Side-chain swaps in a minibinder against an Xcc1710-like protein

The starting design is a 63-residue minibinder that rests two helices, a short strand and nearby loops against its target, an Xcc1710-like domain-containing protein from Alphaproteobacteria. All structures and binding outcomes here are predicted from models of the complex, not measured.

Target sequence: MTQRRPRVWKSSRPRKRPDPLEFKEVTSQQETAISSYGDGGFRIGEQRSKGSILITPKGYYPWDAVEMASATLDNLKLIMDQSADIDILLVGTGDNMRPLNKPLRTSLEAAGIAVDIMATGAAARTYNILLAEGRKVAAALIAID

Starting binder sequence: RRPLDLRDPEERRIRREFMRRYDREAEEYERRQDAREGAPPGVRVIRDSRVSAREFRRFLRRQ

The two are predicted to dock like this:
């Protein structure tokens, strides 16, 4: 990991109300292999994450999309911000295949990100295979029960 | 030796075909193992993907 700025900000005081779930930074993308899915969430390594999830080369994050219609450039900003390090985004659409809206897909592809769309289980398995091959892969997975 | 470009339409087609076959087999196997190991209902454990990645590369080479 390259240090780009001083770490003085680490001393920030906690707030009286918890912040939203923070993303999990990783030192190696192999740490983001999906161990399990279902029951409304995902397990990444030994960590359980509730709800839908984004996985990028930098780590994994809660995704506030509960269904494919909720996917937007706004809530995929972390994917767009890391586009130089991502060759393919696997989109897990839930229990069943659902389309990704065309303007969103076009924006991702214009940034150089190939998009593959499949049900969440298939997406999680495909993600792990591409990750194990050392490929530049990201995932946006709708949680399923 | 190197995998095709992930954005190549032919590699994409081959990958989709492999994953469709693999996913069906993996889902059935994982369901049986989850039941045997007592996984909570609805939880699907993904087993070691390194074996699956080697099978995928082999499948690519046959195309």
């Amino acid at each position: 990991m390259t240090q780009r700025r001083p770490r003085v900000w680490k001393s920030s005081r906690p707030r009286k109300r918890p912040d939203p779930l923070e993303f999990k930074e990783v030192t190696s993308q192999q740490e983001t292999a999906i161990s399990s899915y279902g029951d409304g969430g995902f397990r990444i390594g030994e960590q359980r994450s509730k709800g839908s999830i984004l996985i990028t080369p930098k780590g994994y994050y809660p995704w506030d999309a509960v269904e494919m219609a909720s996917a937007t450039l706004d809530n995929l900003k972390l994917i767009m911000d890391q586009s130089a390090d991502i060759d393919i985004l696997l989109v897990g659409t839930g229990d069943n295949m659902r389309p990704l809206n065309k303007p969103l897909r076009t924006s991702l592809e214009a940034a150089g990100i190939a998009v593959d769309i499949m049900a969440t289980g298939a997406a999680a398995r495909t993600y792990n295979i591409l990750l194990a091959e050392g490929r530049k892969v990201a995932a946006a997975l709708i949680a399923i029960d | 030796r190197r995998p095709l470009d992930l954005r190549d339409p032919e590699e994409r087609r081959i990958r989709r075909e492999f994953m469709r076959r693999y996913d069906r087999e993996a889902e059935e196997y994982e369901r049986r193992q989850d039941a045997r190991e007592g996984a909570p209902p609805g939880v699907r454990v993904i087993r070691d993907s390194r074996v699956s990645a080697r099978e995928f590369r082999r499948f690519l080479r046959r195309q």

Both binder helices lean on the target helix bearing Arg125 and Ile129. The binder's strand pairs with the target backbone at Tyr37, and its opening loop lies beside target Arg135. Each variant makes swaps in the current lead, the best binder so far.

Problem: Binder Glu30 forms a salt bridge with target Arg125, Arg44 pairs backbones with target Tyr37, and Ser49 touches target Asn128. Evaluate the effect of p.Glu30Arg + p.Arg44Leu + p.Ser49Asp on predicted affinity.

Solution: Predicted affinity decreases, and the starting design stays. No reliable pose emerges. Arg30 may repel target Arg125, but the swaps cannot be judged separately.

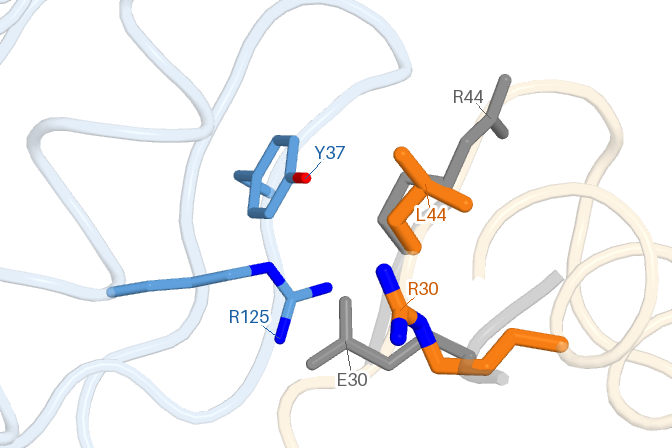
Binder p.Arg44Leu + p.Glu30Arg near target Tyr37 and Arg125, with old side chains gray, new ones orange and target residues blue. Each close-up shows one of several predicted models, with close polar atoms joined by dashes; the text follows the consensus of the predictions, so the two can differ.

Problem: Binder Arg16, in the first helix, grazes target Asp116 and Ile117. Is predicted binding worse or better with p.Arg16Gln?

Solution: Neither; it is about unchanged, and the swap is not kept. Gln16 still brushes target Asp116, suggesting that the charge contributes little in this design.

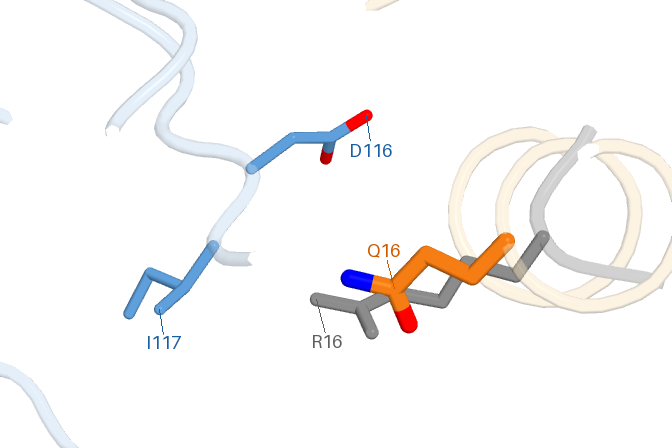
Binder p.Arg16Gln beside target Asp116 and Ile117.

Problem: Binder Arg12 and Arg15 form salt bridges with target Asp116, and Arg12 also hydrogen-bonds to the target's Val115 backbone, near the like-charged target Arg105. Binder Ala53 skims target Ile129, Ala132 and Glu133. Does p.Arg12Leu + p.Arg15Gln + p.Ala53Leu give better predicted affinity than the current lead has?

Solution: No, about equal, so the lead stands. Leu12 and Gln15 make only faint contact, while Leu53 rests on target Glu133. The pose shifts, and binder Arg16 takes up the bond to target Val115, which may offset the losses.

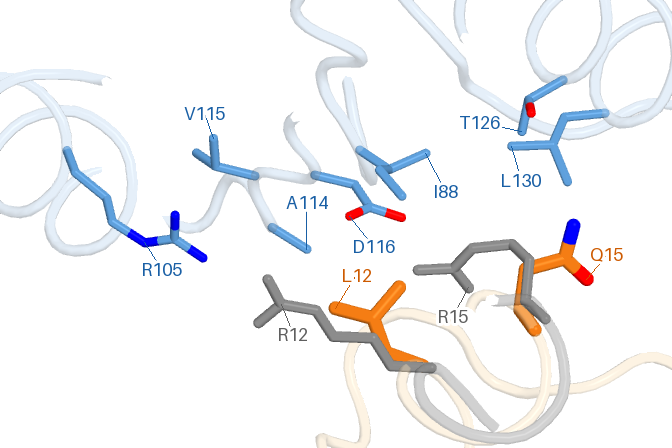
Binder p.Arg12Leu + p.Arg15Gln near target Arg105, Val115, Asp116, Thr126 and Leu130.

Problem: Binder Glu11 has no steady partner, Arg12 engages target Val115 and Asp116, and loop residue Gly42 lightly touches target Tyr37 to Asp39 and Asp145. With p.Glu11Lys + p.Arg12Ala + p.Gly42Asn, would the binder be expected to hold on more firmly?

Solution: No, less firmly, and its placement becomes uncertain. Since losing Arg12 is tolerated in the previous variant, the charge reversal or the loss of glycine's flexibility may contribute.

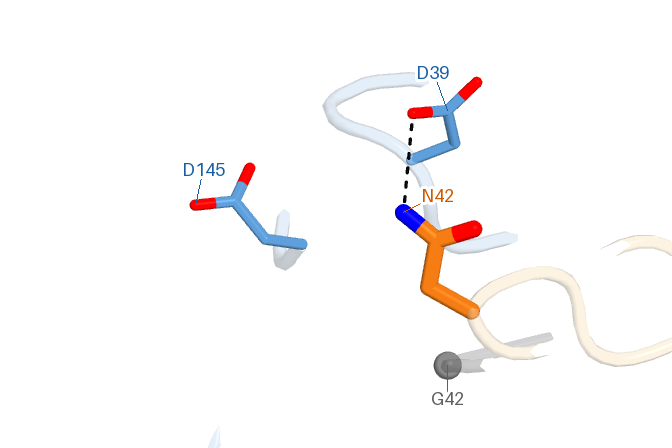
Binder p.Gly42Asn with target Asp39 and Asp145.

Problem: Binder Pro3 lies against target Arg135, Val43 against target Asp39, and Ser49 against target Asn128. Evaluate the effect of p.Pro3Arg + p.Val43Ile + p.Ser49Gln on modelled affinity.

Solution: Modelled affinity increases, and this variant becomes the current lead. Each position keeps its partner, and Arg3 adds a hydrogen bond to the target's Glu133 backbone despite the positive target Arg135 nearby. That bond or fuller packing by the larger side chains could explain the gain.

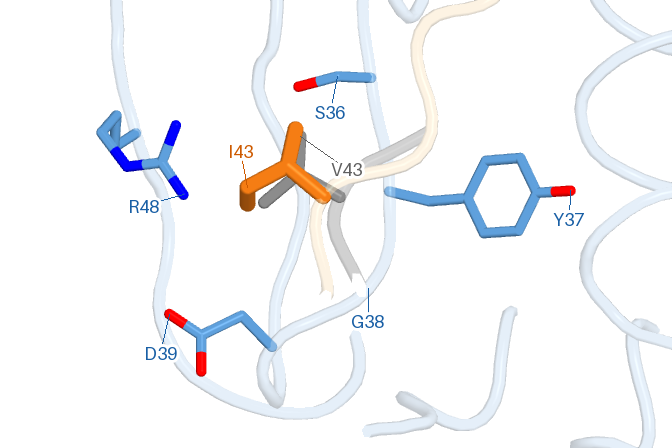
Binder p.Val43Ile among target Ser36, Tyr37, Asp39 and Arg48.

Problem: Binder Arg3 contacts target Glu133 and Arg135, Glu27 grazes target Arg125, and Gln49 meets target Asn128. Is predicted binding worse or better with p.Arg3Val + p.Glu27Phe + p.Gln49Asp?

Solution: Far worse, with no dependable pose. Valine cannot supply arginine's side-chain hydrogen bonds, and phenylalanine removes a negative charge near target Arg125. Asp49 appears in a losing variant again, making it suspect without proving it harmful.

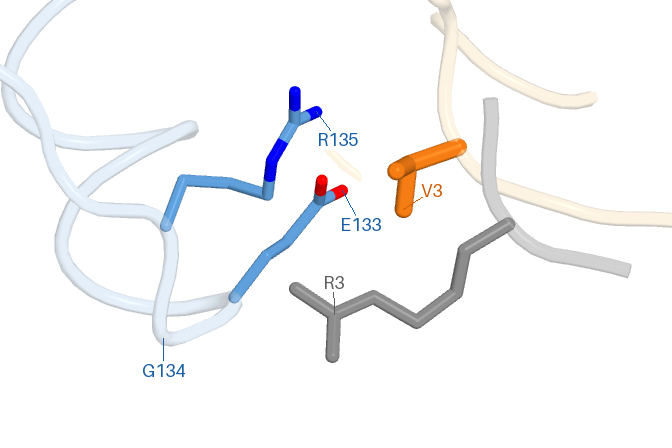
Binder p.Arg3Val beside target Glu133, Gly134 and Arg135.

Problem: Binder Glu30, in the first helix, pairs its charge with target Arg125. Does p.Glu30Val give better computed affinity than the current lead has?

Solution: No, poorer computed affinity, and the model cannot place the binder with confidence. This lone swap suggests that the salt bridge, which a short nonpolar valine cannot form, helps anchor the helix.

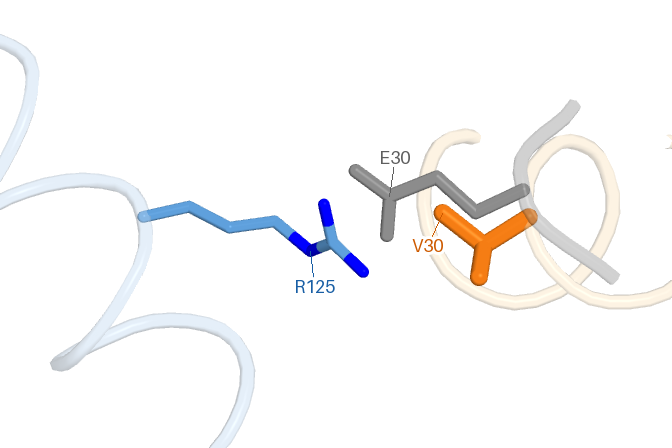
Binder p.Glu30Val with target Arg125.

Problem: Binder Arg7, in the opening loop, forms a salt bridge with target Asp87 and hydrogen-bonds to the target backbone at Ile86 and Gly112. Strand residue Val45 brushes target Ser35 and Ser36. With p.Arg7Lys + p.Val45Pro, would the binder be expected to hold on more firmly?

Solution: Yes, more firmly, and both swaps join the current lead. Lys7 retains the links to target Asp87 and Gly112, and Pro45 touches as lightly as valine does. Binder Met19, Ala26 and Glu27 gain contacts with target Arg125. Proline may stiffen the strand in a useful shape, though neither swap is tested alone.

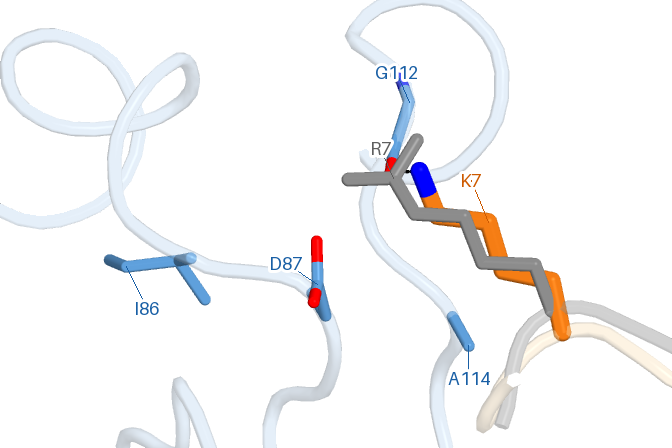
Binder p.Arg7Lys near target Ile86, Asp87, Gly112 and Ala114.

Problem: Binder Arg15, in the first helix, bridges to target Asp116 and lies against target Leu130. Evaluate the effect of p.Arg15Leu on predicted affinity.

Solution: Predicted affinity increases, and Leu15 is carried forward. It nestles against target Thr126 and Leu130, while the salt bridge disappears, as does binder Arg3's bond to target Glu133. Covering this largely nonpolar patch with leucine is apparently worth more than those polar links.

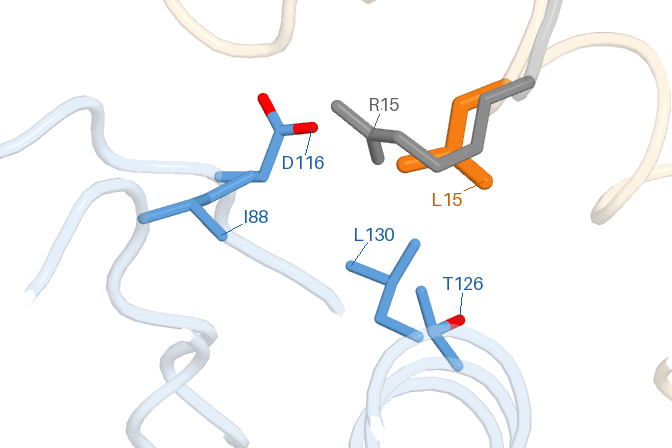
Binder p.Arg15Leu among target Ile88, Asp116, Thr126 and Leu130.

Problem: Binder Leu15 covers target Thr126 and Leu130, Glu30 now bonds to target Tyr37 as well as Arg125, and Arg44 pairs with target Tyr37. Is modelled binding worse or better with p.Leu15Phe + p.Glu30Met + p.Arg44Asn?

Solution: Far worse. Phe15 extends its packing to target Ile129 and Asn44 keeps the backbone pairing, but Met30 loses glutamate's hydrogen bond and salt bridge. That loss is a plausible cause, given p.Glu30Val, although the other swaps may share the cost.

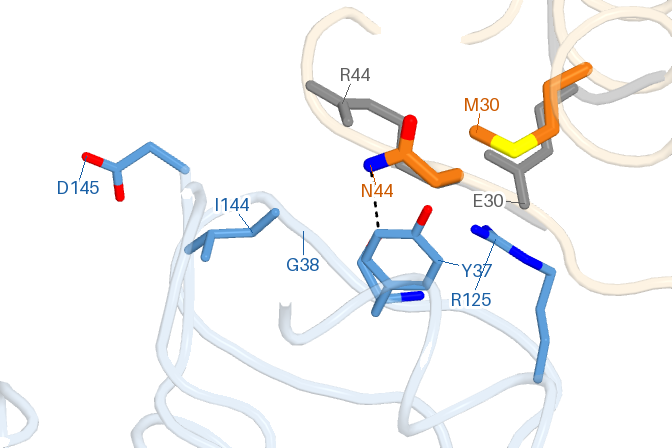
Binder p.Arg44Asn + p.Glu30Met near target Tyr37, Arg125 and Asp145.

Problem: Binder Leu4, in the opening loop, hydrogen-bonds through its backbone to target Arg135. Does p.Leu4Glu give better predicted affinity than the current lead has?

Solution: No, far poorer predicted affinity. Glu4 hardly reaches target Arg135, the hydrogen bond is gone, and binder Arg3 also loses its contact there. An opposite charge looks attractive, but leucine probably helps position the loop so that its backbone can bond.

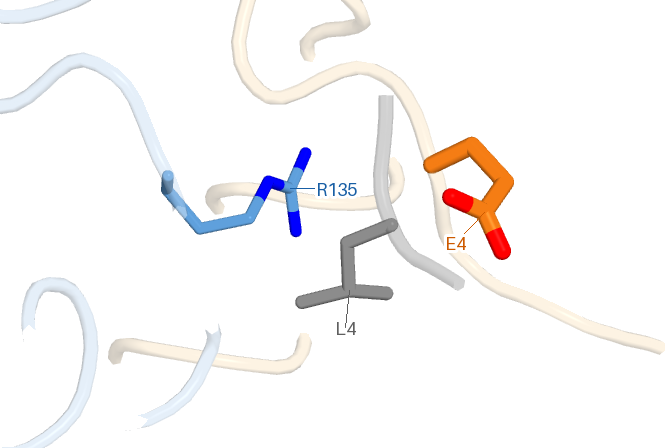
Binder p.Leu4Glu with target Arg135, the old binder superimposed on the new pose.

Problem: Binder Leu4 bonds to target Arg135, Lys7 to target Asp87 and Gly112, and Arg44 to target Tyr37. With p.Leu4Ala + p.Lys7Ala + p.Arg44Gln, would the binder be expected to hold on more firmly?

Solution: No, much less firmly. Gln44 preserves the backbone pairing, but neither alanine makes lasting contact. Release of the opening loop is a likely explanation, and a new salt bridge from binder Glu11 to target Arg135 does not make up the difference.

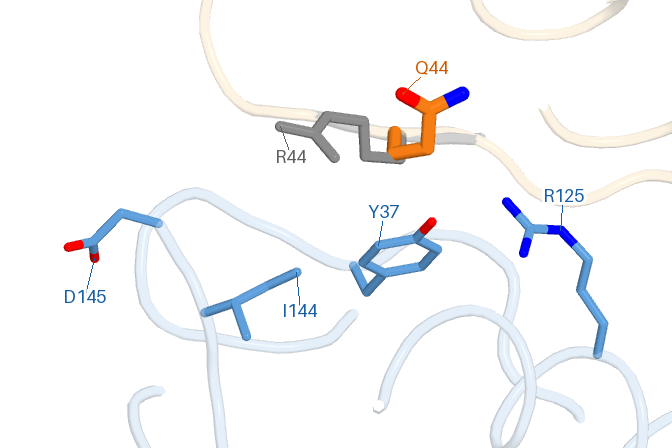
Binder p.Arg44Gln near target Tyr37, Arg125, Ile144 and Asp145.

Problem: Binder Phe56, in the second helix, spans target Ile129 and Glu133. Evaluate the effect of p.Phe56Leu on computed affinity.

Solution: Computed affinity decreases sharply. Leu56 still meets target Ile129, but neither it nor binder Arg57 presses against target Glu133. The site seems to need the ring's breadth as well as its nonpolar character.

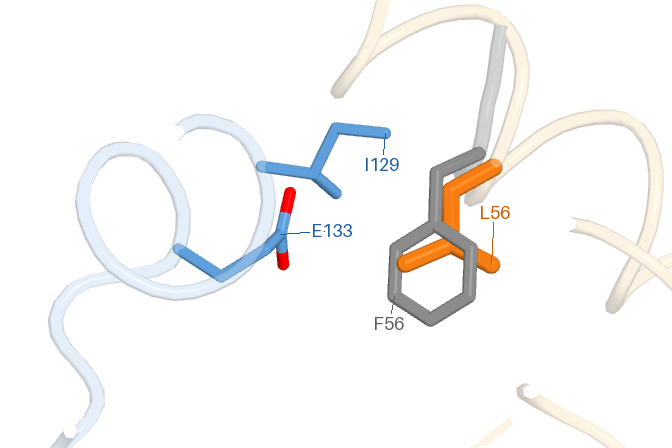
Binder p.Phe56Leu beside target Ile129 and Glu133.

Problem: Binder Arg44 pairs with and rests on target Tyr37, while Ser52, in the second helix, touches target Ile129. Is predicted binding worse or better with p.Arg44His + p.Ser52Leu?

Solution: Worse. His44 and Leu52 keep the same interactions, so the contacts do not explain the decline.

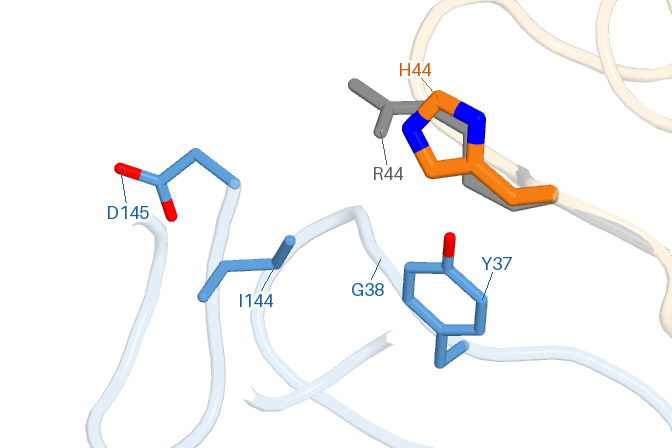
Binder p.Arg44His near target Tyr37, Gly38, Ile144 and Asp145.

Problem: Binder Ile46, just past the strand, sits among target Ile34, Ser35, Tyr37 and Ala124 and pairs backbones with that serine. Does p.Ile46Leu give better modelled affinity than the current lead has?

Solution: No, about equal, so Ile46 stays. Leu46 loses its packing against target Ala124 but retains the rest, suggesting that a similarly sized nonpolar side chain suffices.

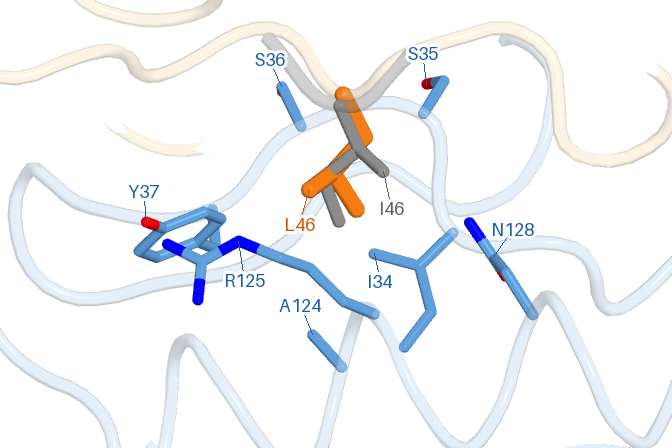
Binder p.Ile46Leu among target Ile34, Ser35, Tyr37 and Ala124.

Problem: Binder Phe56 lays its ring across target Ile129 and Glu133. With p.Phe56Asp, would the binder be expected to hold on more firmly?

Solution: No, much less firmly. Asp56 finds no stable partner, and binder Leu15, Met19 and Glu30 also lose some contact. A small acid probably cannot cover target Ile129 and may be repelled by target Glu133.

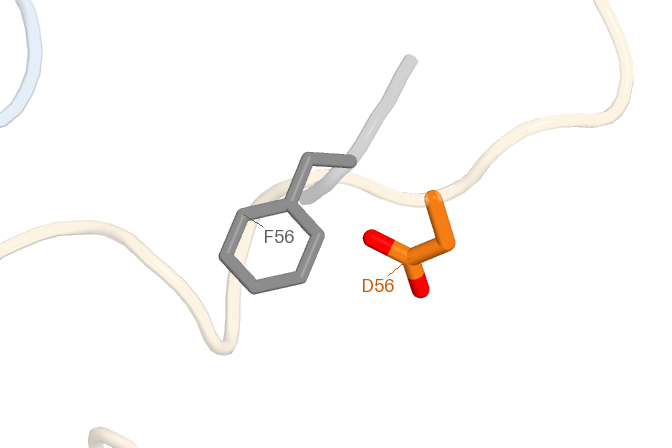
Binder p.Phe56Asp, the old binder superimposed on the new pose.

Problem: Binder Ile43, in the strand, leans on target Asp39. Evaluate the effect of p.Ile43Tyr on predicted affinity.

Solution: There is no discernible effect on predicted affinity, and Ile43 stays. Tyr43 rests on target Ser36 instead, apparently an even trade.

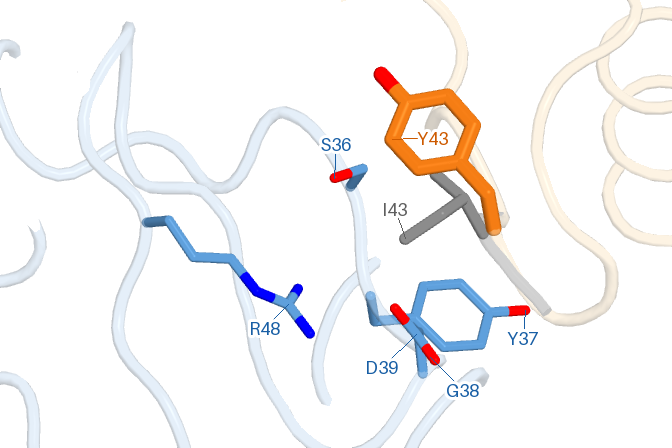
Binder p.Ile43Tyr among target Ser36, Tyr37, Asp39 and Arg48.

The best design overall carries p.Pro3Arg + p.Arg7Lys + p.Arg15Leu + p.Val43Ile + p.Val45Pro + p.Ser49Gln. It is predicted to bind far better than the starting design, with a confidently modelled interface.

Final binder sequence: RRRLDLKDPEERRILREFMRRYDREAEEYERRQDAREGAPPGIRPIRDQRVSAREFRRFLRRQ

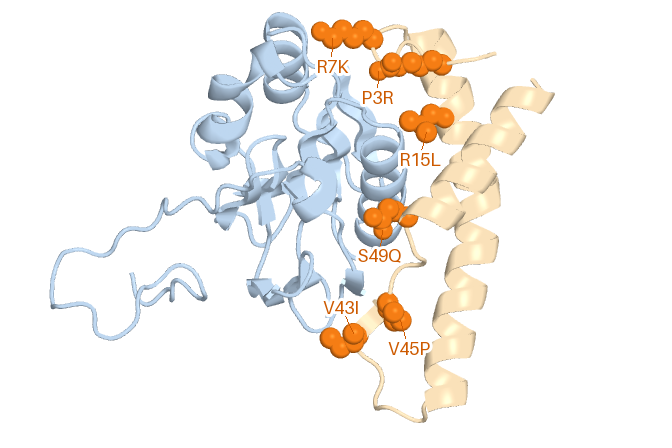
The whole final complex, with the target pale blue, the binder pale orange and side chains that differ from the start as orange spheres.

The predictions favor a binder that covers target Thr126, Ile129 and Leu130 with largely nonpolar side chains, here Leu15, Phe18, Met19, Tyr22 and Phe56. Single swaps support leucine over arginine at binder position 15, and phenylalanine over leucine or aspartate at 56. Beside this patch, they favor glutamate at binder position 30, facing target Arg125 and Tyr37.

At one edge, the favored binder keeps Leu4 by target Arg135 and a positive side chain at position 7 by target Asp87. At the other, Arg44 and Ile46 pair backbones with target Tyr37 and Ser35. Binder position 46 accepts leucine and 43 accepts tyrosine, but every variant replacing Arg44 fares worse, though always alongside other swaps.

The predictions argue against shrinking binder Phe56, removing the charge of Glu30 or replacing Leu4, and less certainly against aspartate at position 49.